# Side-chain swaps in a nanobody against a Streptomyces anti-sigma factor antagonist

Target, an anti-sigma factor antagonist from Streptomyces: MSDLTFTVEASPSGQCVLDVTGDLDLHTAHRLQHTLDGLAFAGGLVIDLSGVTYCDSTGLTALVGAYRRTQAEHTGFALCGTSQELTRIFQIVGIDQIVAMYDTADQASQALRDAAGRAR

Starting binder, a 119-residue nanobody: QVQLQESGGGLVQAGGSLRLSCAASGSISSILNMGWYRQAPGKLRELVAAIFNDGFAMYADSVKGRFTISRDNAKNTVYLQMNSLKAEDTAVYYCNAVKATSRGLKKYWGQGTQVTVSS

Predicted structure:
């Protein structure tokens, strides 16, 4: 039975960190969209995928949707905690060459803070 | 099986424009995205642009603002409009499609088309 749950935290430097746990697939991907609709991420958005156990093409499209939203709002975006399998999927679609990916949320948050400082 | 046919490459002066086309045929119903990669001599193949079925486009930083990817769904064709071309854009350009299959995601490639930008 597919399920997907979320935890929202603010990093010390002001990024919104969204922890995603469970299956990100055709049955659950809409929950990611709805959760993002209720969030403020002016300091940048980090999606922590370390709890994701499965991701299909619908889940992937939802992650691209999150990236698109940050681009429309002119804010930073990063992923972290991707498994080897999920990283390979991103490489197949070419997302790894455009979206920054880090091992941990702390690394991702620091990178977005550093990038925002340079963009000023 | 997906077949990709590129066209539109050639020789162009710096500052000029080219438009590449890539028509997809065969088993195309579950294509997730299509796009363009390029490879210059001695370099790794790199992503230039990709477009998803809903029309969302992503670009490498090196081409943002100069290149535009678009899609004609009726013809299953993607286009790359390349403006303000530079010598650094010289490469073989490859069309790419990613298809969702029962065994996972699969990449398909065209044969490539040469783009040469003279200064």
């Amino acid at each position: 039975m597919s399920d997907l749950t979320f935890t929202v935290e603010a990093s010390p430097s002001g990024q919104c960190v969204l922890d995603v746990t469970g299956d990100l697939d055709l049955h659950t991907a809409h929950r990611l969209q709805h959760t993002l609709d209720g969030l403020a991420f002016a300091g940048g958005l980090v999606i922590d995928l370390s709890g994701v156990t499965y991701c299909d093409s619908t889940g992937l499209t939802a992650l691209v949707g999150a990236y698109r939203r940050t681009q429309a709002e002119h804010t930073g975006f990063a992923l972290c905690g991707t498994s080897q399998e999920l990283t390979r999927i991103f490489q197949i679609v070419g997302i790894d060459q455009i979206v920054a990916m880090y091992d941990t949320a702390d690394q991702a948050s620091q990178a977005l803070r550093d990038a925002a400082g340079r963009a000023r | 099986q997906v077949q990709l046919q590129e066209s539109g490459g050639g020789l162009v002066q710096a500052g000029g424009s080219l438009r590449l086309s890539c028509a997809a045929s065969g088993s195309i119903s579950s294509i997730l995205n299509m796009g363009w990669y390029r490879q210059a001599p001695g370099k790794l193949r790199e992503l230039v642009a990709a477009i998803f079925n809903d029309g969302f486009a992503m670009y490498a930083d090196s081409v943002k603002g100069r290149f535009t990817i678009s899609r004609d769904n009726a013809k299953n064709t993607v286009y790359l409009q390349m403006n303000s071309l530079k010598a650094e854009d010289t490469a073989v350009y490859y069309c790419n499609a990613v298809k969702a299959t029962s065994r996972g995601l699969k990449k398909y490639w065209g044969q490539g088309t040469q783009v040469t930008v003279s200064s």

The site was a largely helical face of the target. One stretch supplied Ser57, Leu60, Thr61, Val64, Gly65, Tyr67, Arg68 and Gln71. Another supplied Ile89, Gln91, Ile92, Val93, Ile95, Gln97 and Ile98, with Gly94 in a loop. The nanobody approached with its three variable loops, CDR1, CDR2 and CDR3, and part of its framework. Residues are numbered sequentially along each chain, not by an antibody convention.

All structures and effects came from comparing predicted interfaces, and none was measured. Each variant was made from the best design so far, called the working design, and judged against it.

## Met58→Lys

Met58, in the binder's CDR2, rested against target Tyr67 and Ile98. The swap to lysine was predicted to leave the binder far less able to bind. No reliable pose emerged, so the new contacts could not be read. A plausible cause was the cost of bringing a charge into a hydrophobic patch. Met58 stayed.

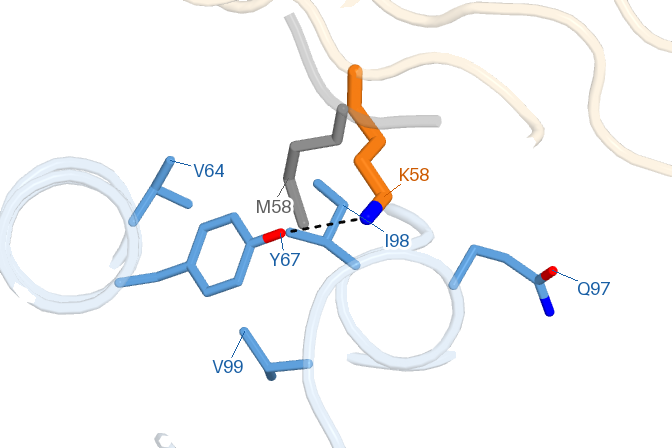
Met58→Lys near target Val64, Tyr67, Gln97 and Ile98, with the old side chain in gray, the new one in orange and the target's residues in blue. Throughout, dashed lines are the polar contacts of just the one model drawn; a bond that most other predictions lack is treated as absent in the text.

## Ala100→Leu

Ala100, in CDR3, only grazed target Ser57. With leucine there, the variant was computed to be a weaker binder and was set aside. Its placement on the target was uncertain, but a bulky, greasy side chain may have been a poor partner for the serine hydroxyl.

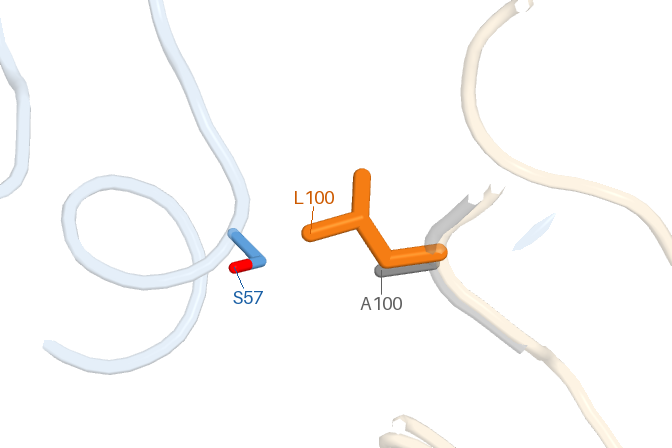
Ala100→Leu beside target Ser57.

## Met58→Phe

This swap put an aromatic ring in place of the methionine that touched target Tyr67 and Ile98. Predicted engagement with the target was preserved. Phe58 lay against target Gly94, Ile95 and Ile98, while the binder's framework Leu47 lost its backbone hydrogen bond to target Gln97 and its contact with Ile98. Gains and losses apparently cancelled, and methionine was retained.

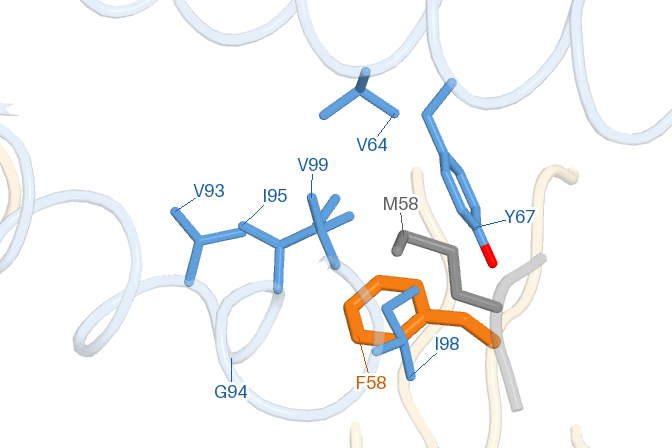
Met58→Phe among target Val64, Tyr67, Gly94, Ile95 and Ile98.

## Lys107→Glu

Lys107, in CDR3, leaned on target Ile92 and hydrogen-bonded to its backbone. In the model, the charge reversal looked like an improvement. Glu107 still touched Ile92 but gave up the hydrogen bond, so the contacts did not explain the gain. The variant became the working design.

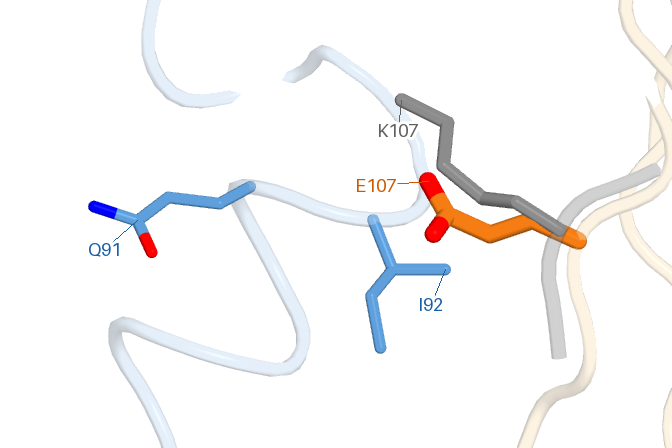
Lys107→Glu beside target Gln91 and Ile92.

## Asp54→Asn, Phe56→Ile and Ala100→Asp

In CDR2, Asp54 formed a salt bridge with target Arg68, and Phe56 covered target Val64, Tyr67 and Arg68. In CDR3, Ala100 just reached target Ser57. Predicted affinity improved after the three swaps, and all were carried forward.

Asn54 gave up the salt bridge and brushed target Thr61, Ile56 kept hold of Val64 and Arg68, and Asp100 settled against Ser57 with a hydrogen bond. Elsewhere, binder Phe52 reached target Ile95, binder Met58 reached target Val64, and the framework's Lys64 hydrogen-bonded to target Gln71. A carboxylate is a natural partner for a serine hydroxyl, which leucine was not, but no swap could be credited individually.

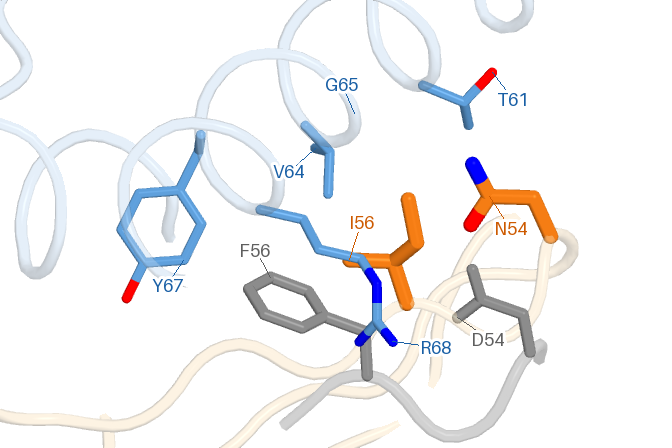
Phe56→Ile and Asp54→Asn near target Thr61, Val64, Tyr67 and Arg68.

## Leu105→Phe

Leu105, in CDR3, lay against target Ile92. The phenylalanine variant was thought to be about as able to bind as the working design. The ring touched target Asp56, Ser57, Leu60 and Ile89 instead, and binder Leu32 picked up target Val93. The wider reach may have done no more than offset leaving Ile92. Leu105 remained.

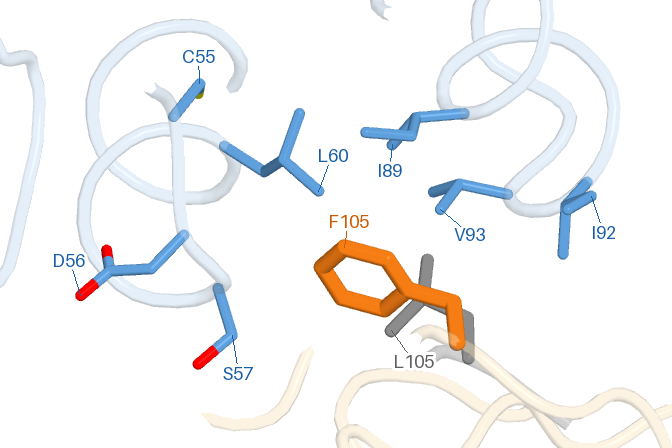
Leu105→Phe among target Asp56, Ser57, Leu60, Ile89 and Ile92.

## Leu32→Ile, Phe52→Trp and Met58→Asp

Leu32, in CDR1, touched target Ser57. Phe52, in CDR2, sat on target Val64, Val93 and Ile95, and Met58 on target Val64, Tyr67, Ile95 and Ile98. The triple variant was predicted to be a much weaker binder and was dropped. The model could not place it with confidence. Aspartate at 58 was a suspect, since it again brought charge to a hydrophobic patch, but the three effects could not be separated.

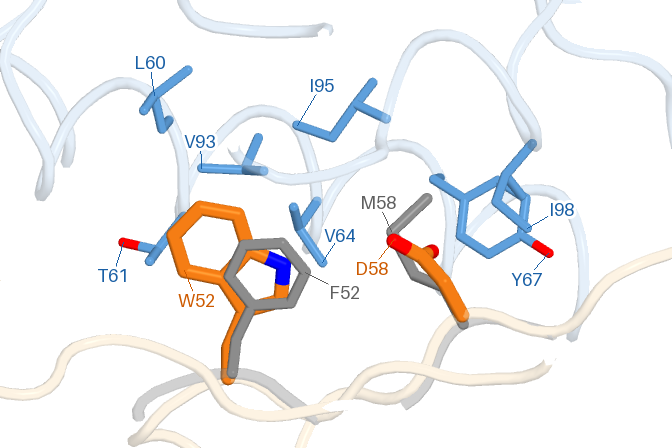
Phe52→Trp and Met58→Asp, superimposed on the earlier design's pose, near target Leu60, Val64, Tyr67, Val93, Ile95 and Ile98.

## Phe52→Trp

Here only the binder ring that contacted target Val64, Val93 and Ile95 was replaced. Modelled engagement was enhanced, and Trp52 entered the working design. It kept those neighbours and added target Leu60, so the larger indole probably filled the hydrophobic surface more completely. This also suggested that the preceding loss had come from Leu32→Ile, Met58→Asp or the combination.

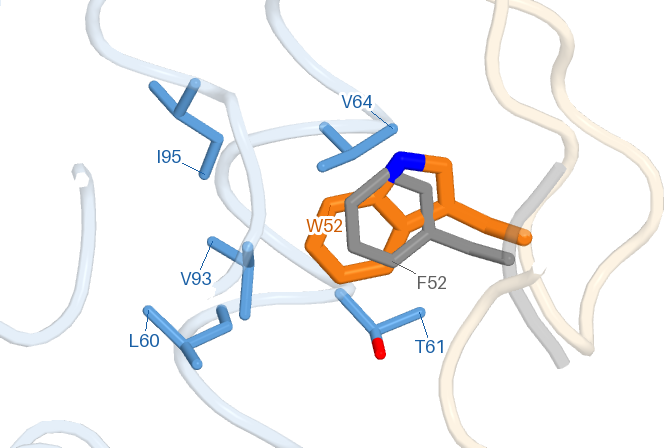
Phe52→Trp against target Leu60, Thr61, Val64, Val93 and Ile95.

## Val98→Gln

The binder's Val98, in CDR3, nestled against target Ile92 and Val93. Glutamine looked like a large step backward in the prediction and was rejected. It still touched both residues and even hydrogen-bonded to the Ile92 backbone. However, binder Asn33 lost its hydrogen bond to the backbone of target Val93, and binder Glu107 lost contact with Ile92. The longer, polar side chain seemed to win its bond at its neighbours' expense.

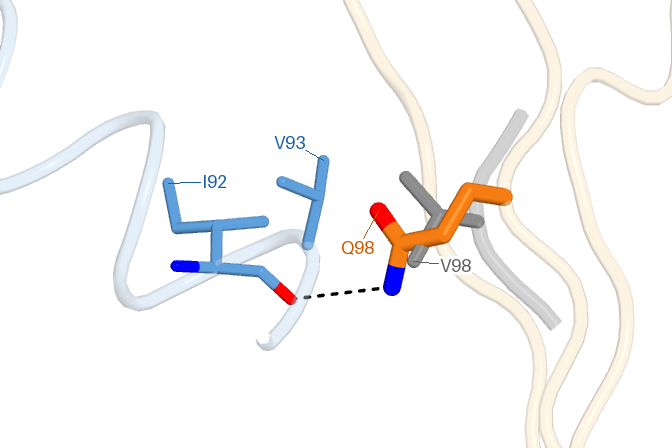
Val98→Gln against target Ile92 and Val93.

## Asn33→Phe

Asn33, in CDR1, hydrogen-bonded to the backbone of target Val93. Computed affinity fell sharply after the swap to phenylalanine. The ring touched Val93 but could not replace the bond, and binder Val98 lost its own contact with that residue. Crowding probably compounded the loss of a polar partner for the backbone. Asn33 was kept.

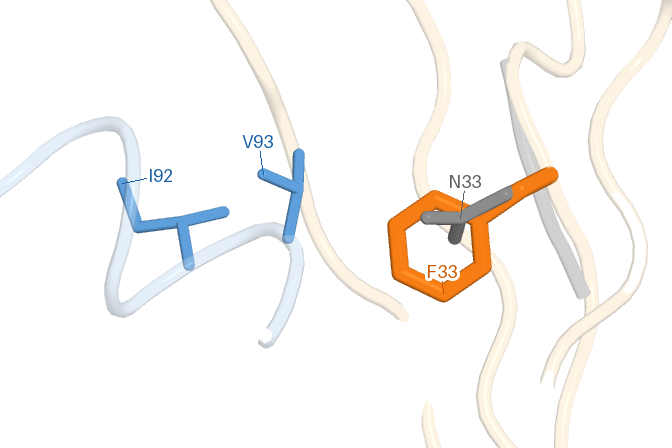
Asn33→Phe beside target Ile92 and Val93.

## Trp52→Phe, Ile56→Phe and Glu107→Lys

These swaps restored three starting residues. Trp52 had spanned target Leu60, Val64, Val93 and Ile95, Ile56 had touched target Val64 and Arg68, and Glu107 had touched target Ile92. The variant was predicted to be far less able to bind and was not adopted.

Phe52 lost Leu60 and Ile95, Phe56 added target Gly65, and Lys107 regained its backbone hydrogen bond. Binder Lys64 bonded to target Tyr67, while binder Asp100 no longer sat snugly against target Ser57. The smaller ring at 52 probably contributed, though the other swaps may have shared the cost.

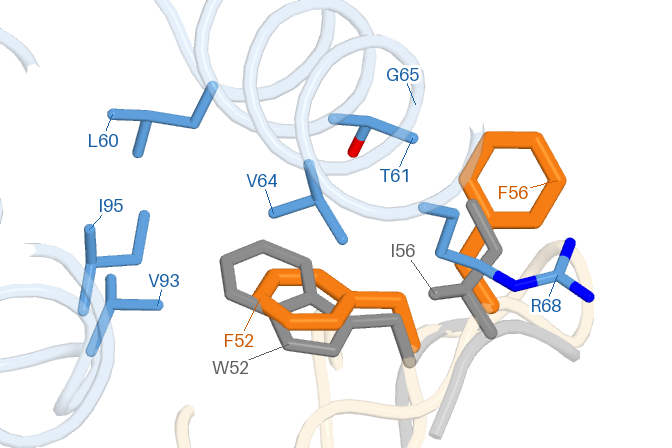
Trp52→Phe and Ile56→Phe near target Leu60, Val64, Gly65, Arg68, Val93 and Ile95.

## Trp52→Phe, Asn54→Asp and Met58→Phe

All three swaps fell in CDR2. Trp52 covered the patch around target Leu60 and Val93, Asn54 now rested on target Thr61, and Met58 met target Val64, Tyr67, Ile95 and Ile98. The model rated this variant a much weaker binder, and the working design stood.

Phe52 held only Val64, Phe58 lost Ile95, and binder Leu47 lost target Gly94. Asp54 skimmed Thr61 without recovering the salt bridge to target Arg68. Together the swaps appeared to loosen the hydrophobic centre of the interface.

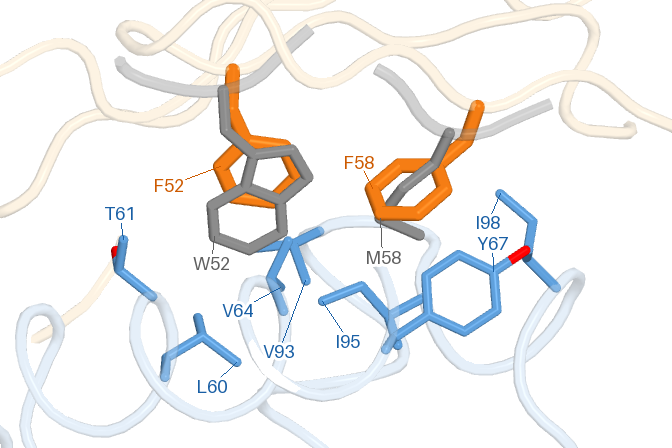
Met58→Phe and Trp52→Phe near target Leu60, Val64, Tyr67, Val93, Ile95 and Ile98.

## Glu107→Lys

The binder's Glu107, which lay against target Ile92, was returned to lysine on its own. Engagement was expected to be preserved. Lys107 kept the contact and re-formed the hydrogen bond to the Ile92 backbone. Glutamate's earlier advantage thus seemed to depend on the rest of the binder, and this swap alone did not account for the loss in the triple reversion. Glu107 stayed.

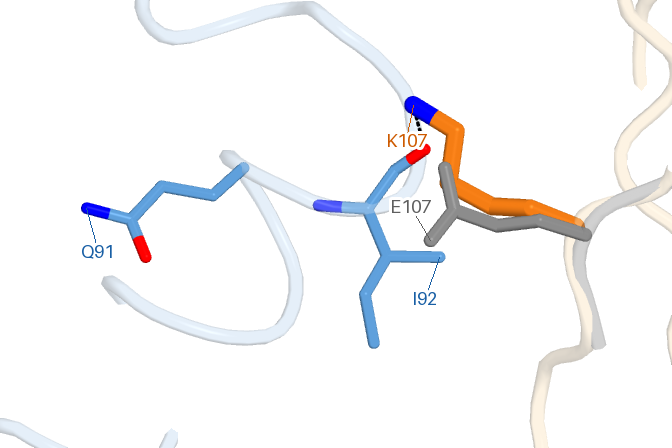
Glu107→Lys beside target Gln91 and Ile92.

## Tyr59→Thr

Tyr59, in CDR2, made only glancing contact with target Tyr67 and Ile98. The threonine variant looked like an even trade in the model. Thr59 was just as marginal, suggesting that little rested on this side chain, and tyrosine was left in place.

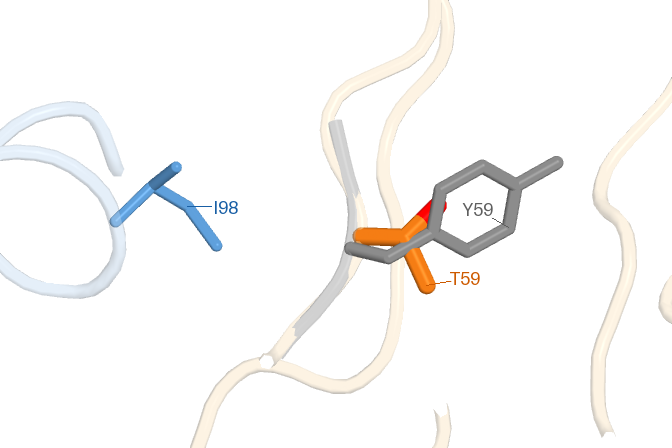
Tyr59→Thr near target Ile98.

## Asn33→Leu, Trp52→Phe and Asn53→Ser

Binder Asn33 bonded to the backbone of target Val93, Trp52 bridged target Leu60, Val64, Val93 and Ile95, and Asn53, in CDR2, lightly touched target Thr61. Predicted affinity was reduced after these swaps, and none was kept.

Leu33 touched Val93 without a hydrogen bond, Phe52 held only Val64, and Ser53 made no lasting contact. Binder Met58 lost target Tyr67 and binder Val98 lost Val93. A new backbone hydrogen bond from binder Ala57 to target Arg68 apparently did not make up for the combined losses.

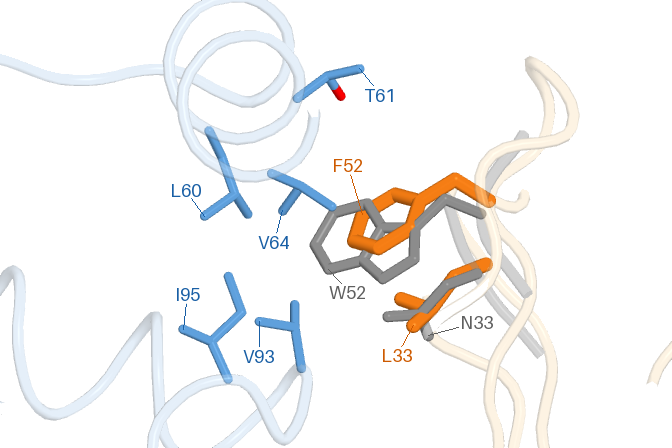
Trp52→Phe and Asn33→Leu near target Leu60, Val64, Val93 and Ile95.

## Asn33→Leu, Trp52→Phe and Glu107→Lys

The same swaps at binder Asn33 and Trp52, both in contact with target Val93, were combined with one at Glu107, beside target Ile92. The variant was thought to be less able to bind and was discarded.

Leu33 again lacked the hydrogen bond, Phe52 lost target Leu60, and binder Val98 lost Ile92, although Lys107 bonded to its backbone. Since Lys107 alone had been neutral, the cost probably lay at 33, 52 or both. The smaller ring might have been enough by itself.

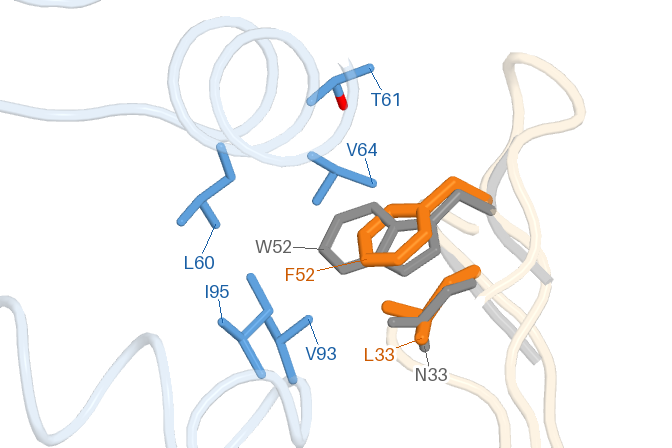
Trp52→Phe and Asn33→Leu with target Leu60, Thr61, Val64, Val93 and Ile95.

## Trp52→Arg

The binder's Trp52 lay on target Leu60, Val64, Val93 and Ile95. With arginine in its place, the variant was computed to be a far weaker binder, and no dependable pose was found. Arginine is large too, but its charge would have found no partner among these aliphatic residues. Tryptophan was retained.

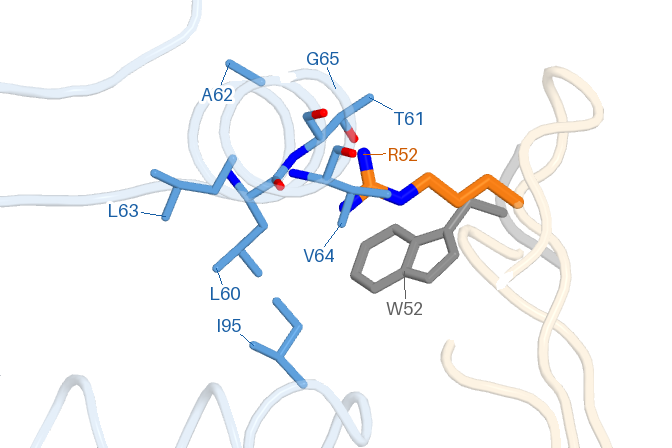
Trp52→Arg, superimposed on the earlier design's pose, near target Leu60, Thr61, Val64 and Ile95.

## Asn33→Ser

This swap shortened the binder residue that hydrogen-bonded to the backbone of target Val93. Modelled engagement was impaired, and Asn33 remained. Ser33 made no consistent contact with the target. Serine is polar but was probably too short to reach, and its milder penalty compared with phenylalanine fitted a lost bond without added crowding.

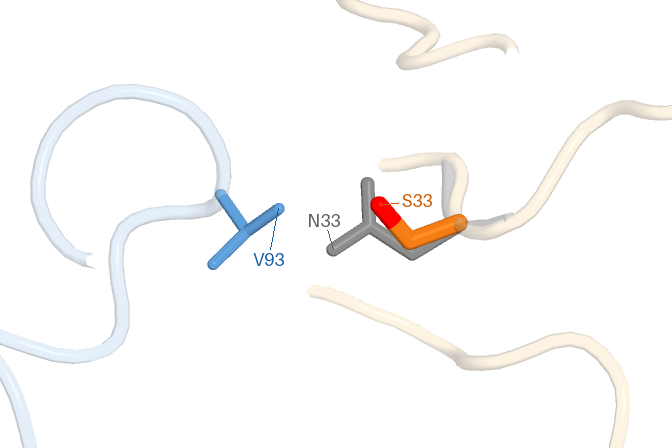
Asn33→Ser near target Val93.

## The resulting design

The best design carried Phe52→Trp, Asp54→Asn, Phe56→Ile, Ala100→Asp and Lys107→Glu. It was predicted to bind far better than the starting nanobody, and its interface was modelled with confidence.

Final binder: QVQLQESGGGLVQAGGSLRLSCAASGSISSILNMGWYRQAPGKLRELVAAIWNNGIAMYADSVKGRFTISRDNAKNTVYLQMNSLKAEDTAVYYCNAVKDTSRGLKEYWGQGTQVTVSS

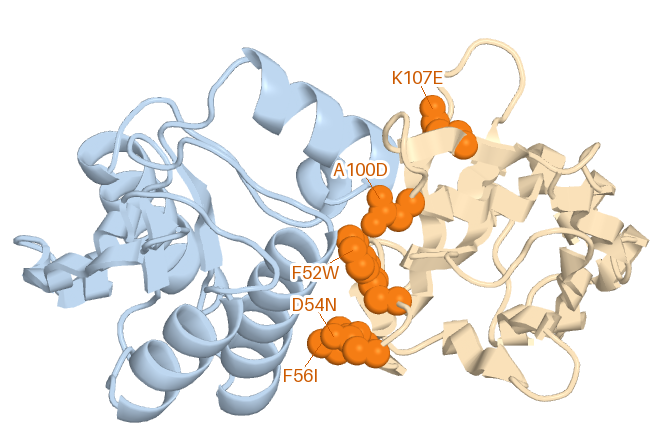
The whole final complex, with the target in pale blue, the binder in pale orange and the side chains that differ from the start as orange spheres.

## What this target wants from a binder

The predictions favored a hydrophobic centre. Binder position 52 did best with tryptophan, broad enough to cover target Leu60, Val64, Val93 and Ile95. Position 58 suited an uncharged, hydrophobic side chain against target Tyr67 and Ile98, with methionine retained and phenylalanine tolerated as a lone swap. Beside them, framework Leu47 held target Gly94, Gln97 and Ile98.

Around target Ile92 and Val93, the models favored a close fit: a compact valine at binder position 98, and asparagine at 33 to hydrogen-bond to the backbone. At the rim, Asp100 facing target Ser57 was favored as a set with Asn54 and Ile56, and the salt bridge to target Arg68 appeared dispensable. Binder positions 59, 105 and, in the final background, 107 accepted the alternatives tried.

The predictions argued against positive charge at 52 or 58, and probably negative charge at 58. They also disfavored a smaller ring at 52, leucine at 100, glutamine at 98, and swaps at 33 that gave up the backbone hydrogen bond.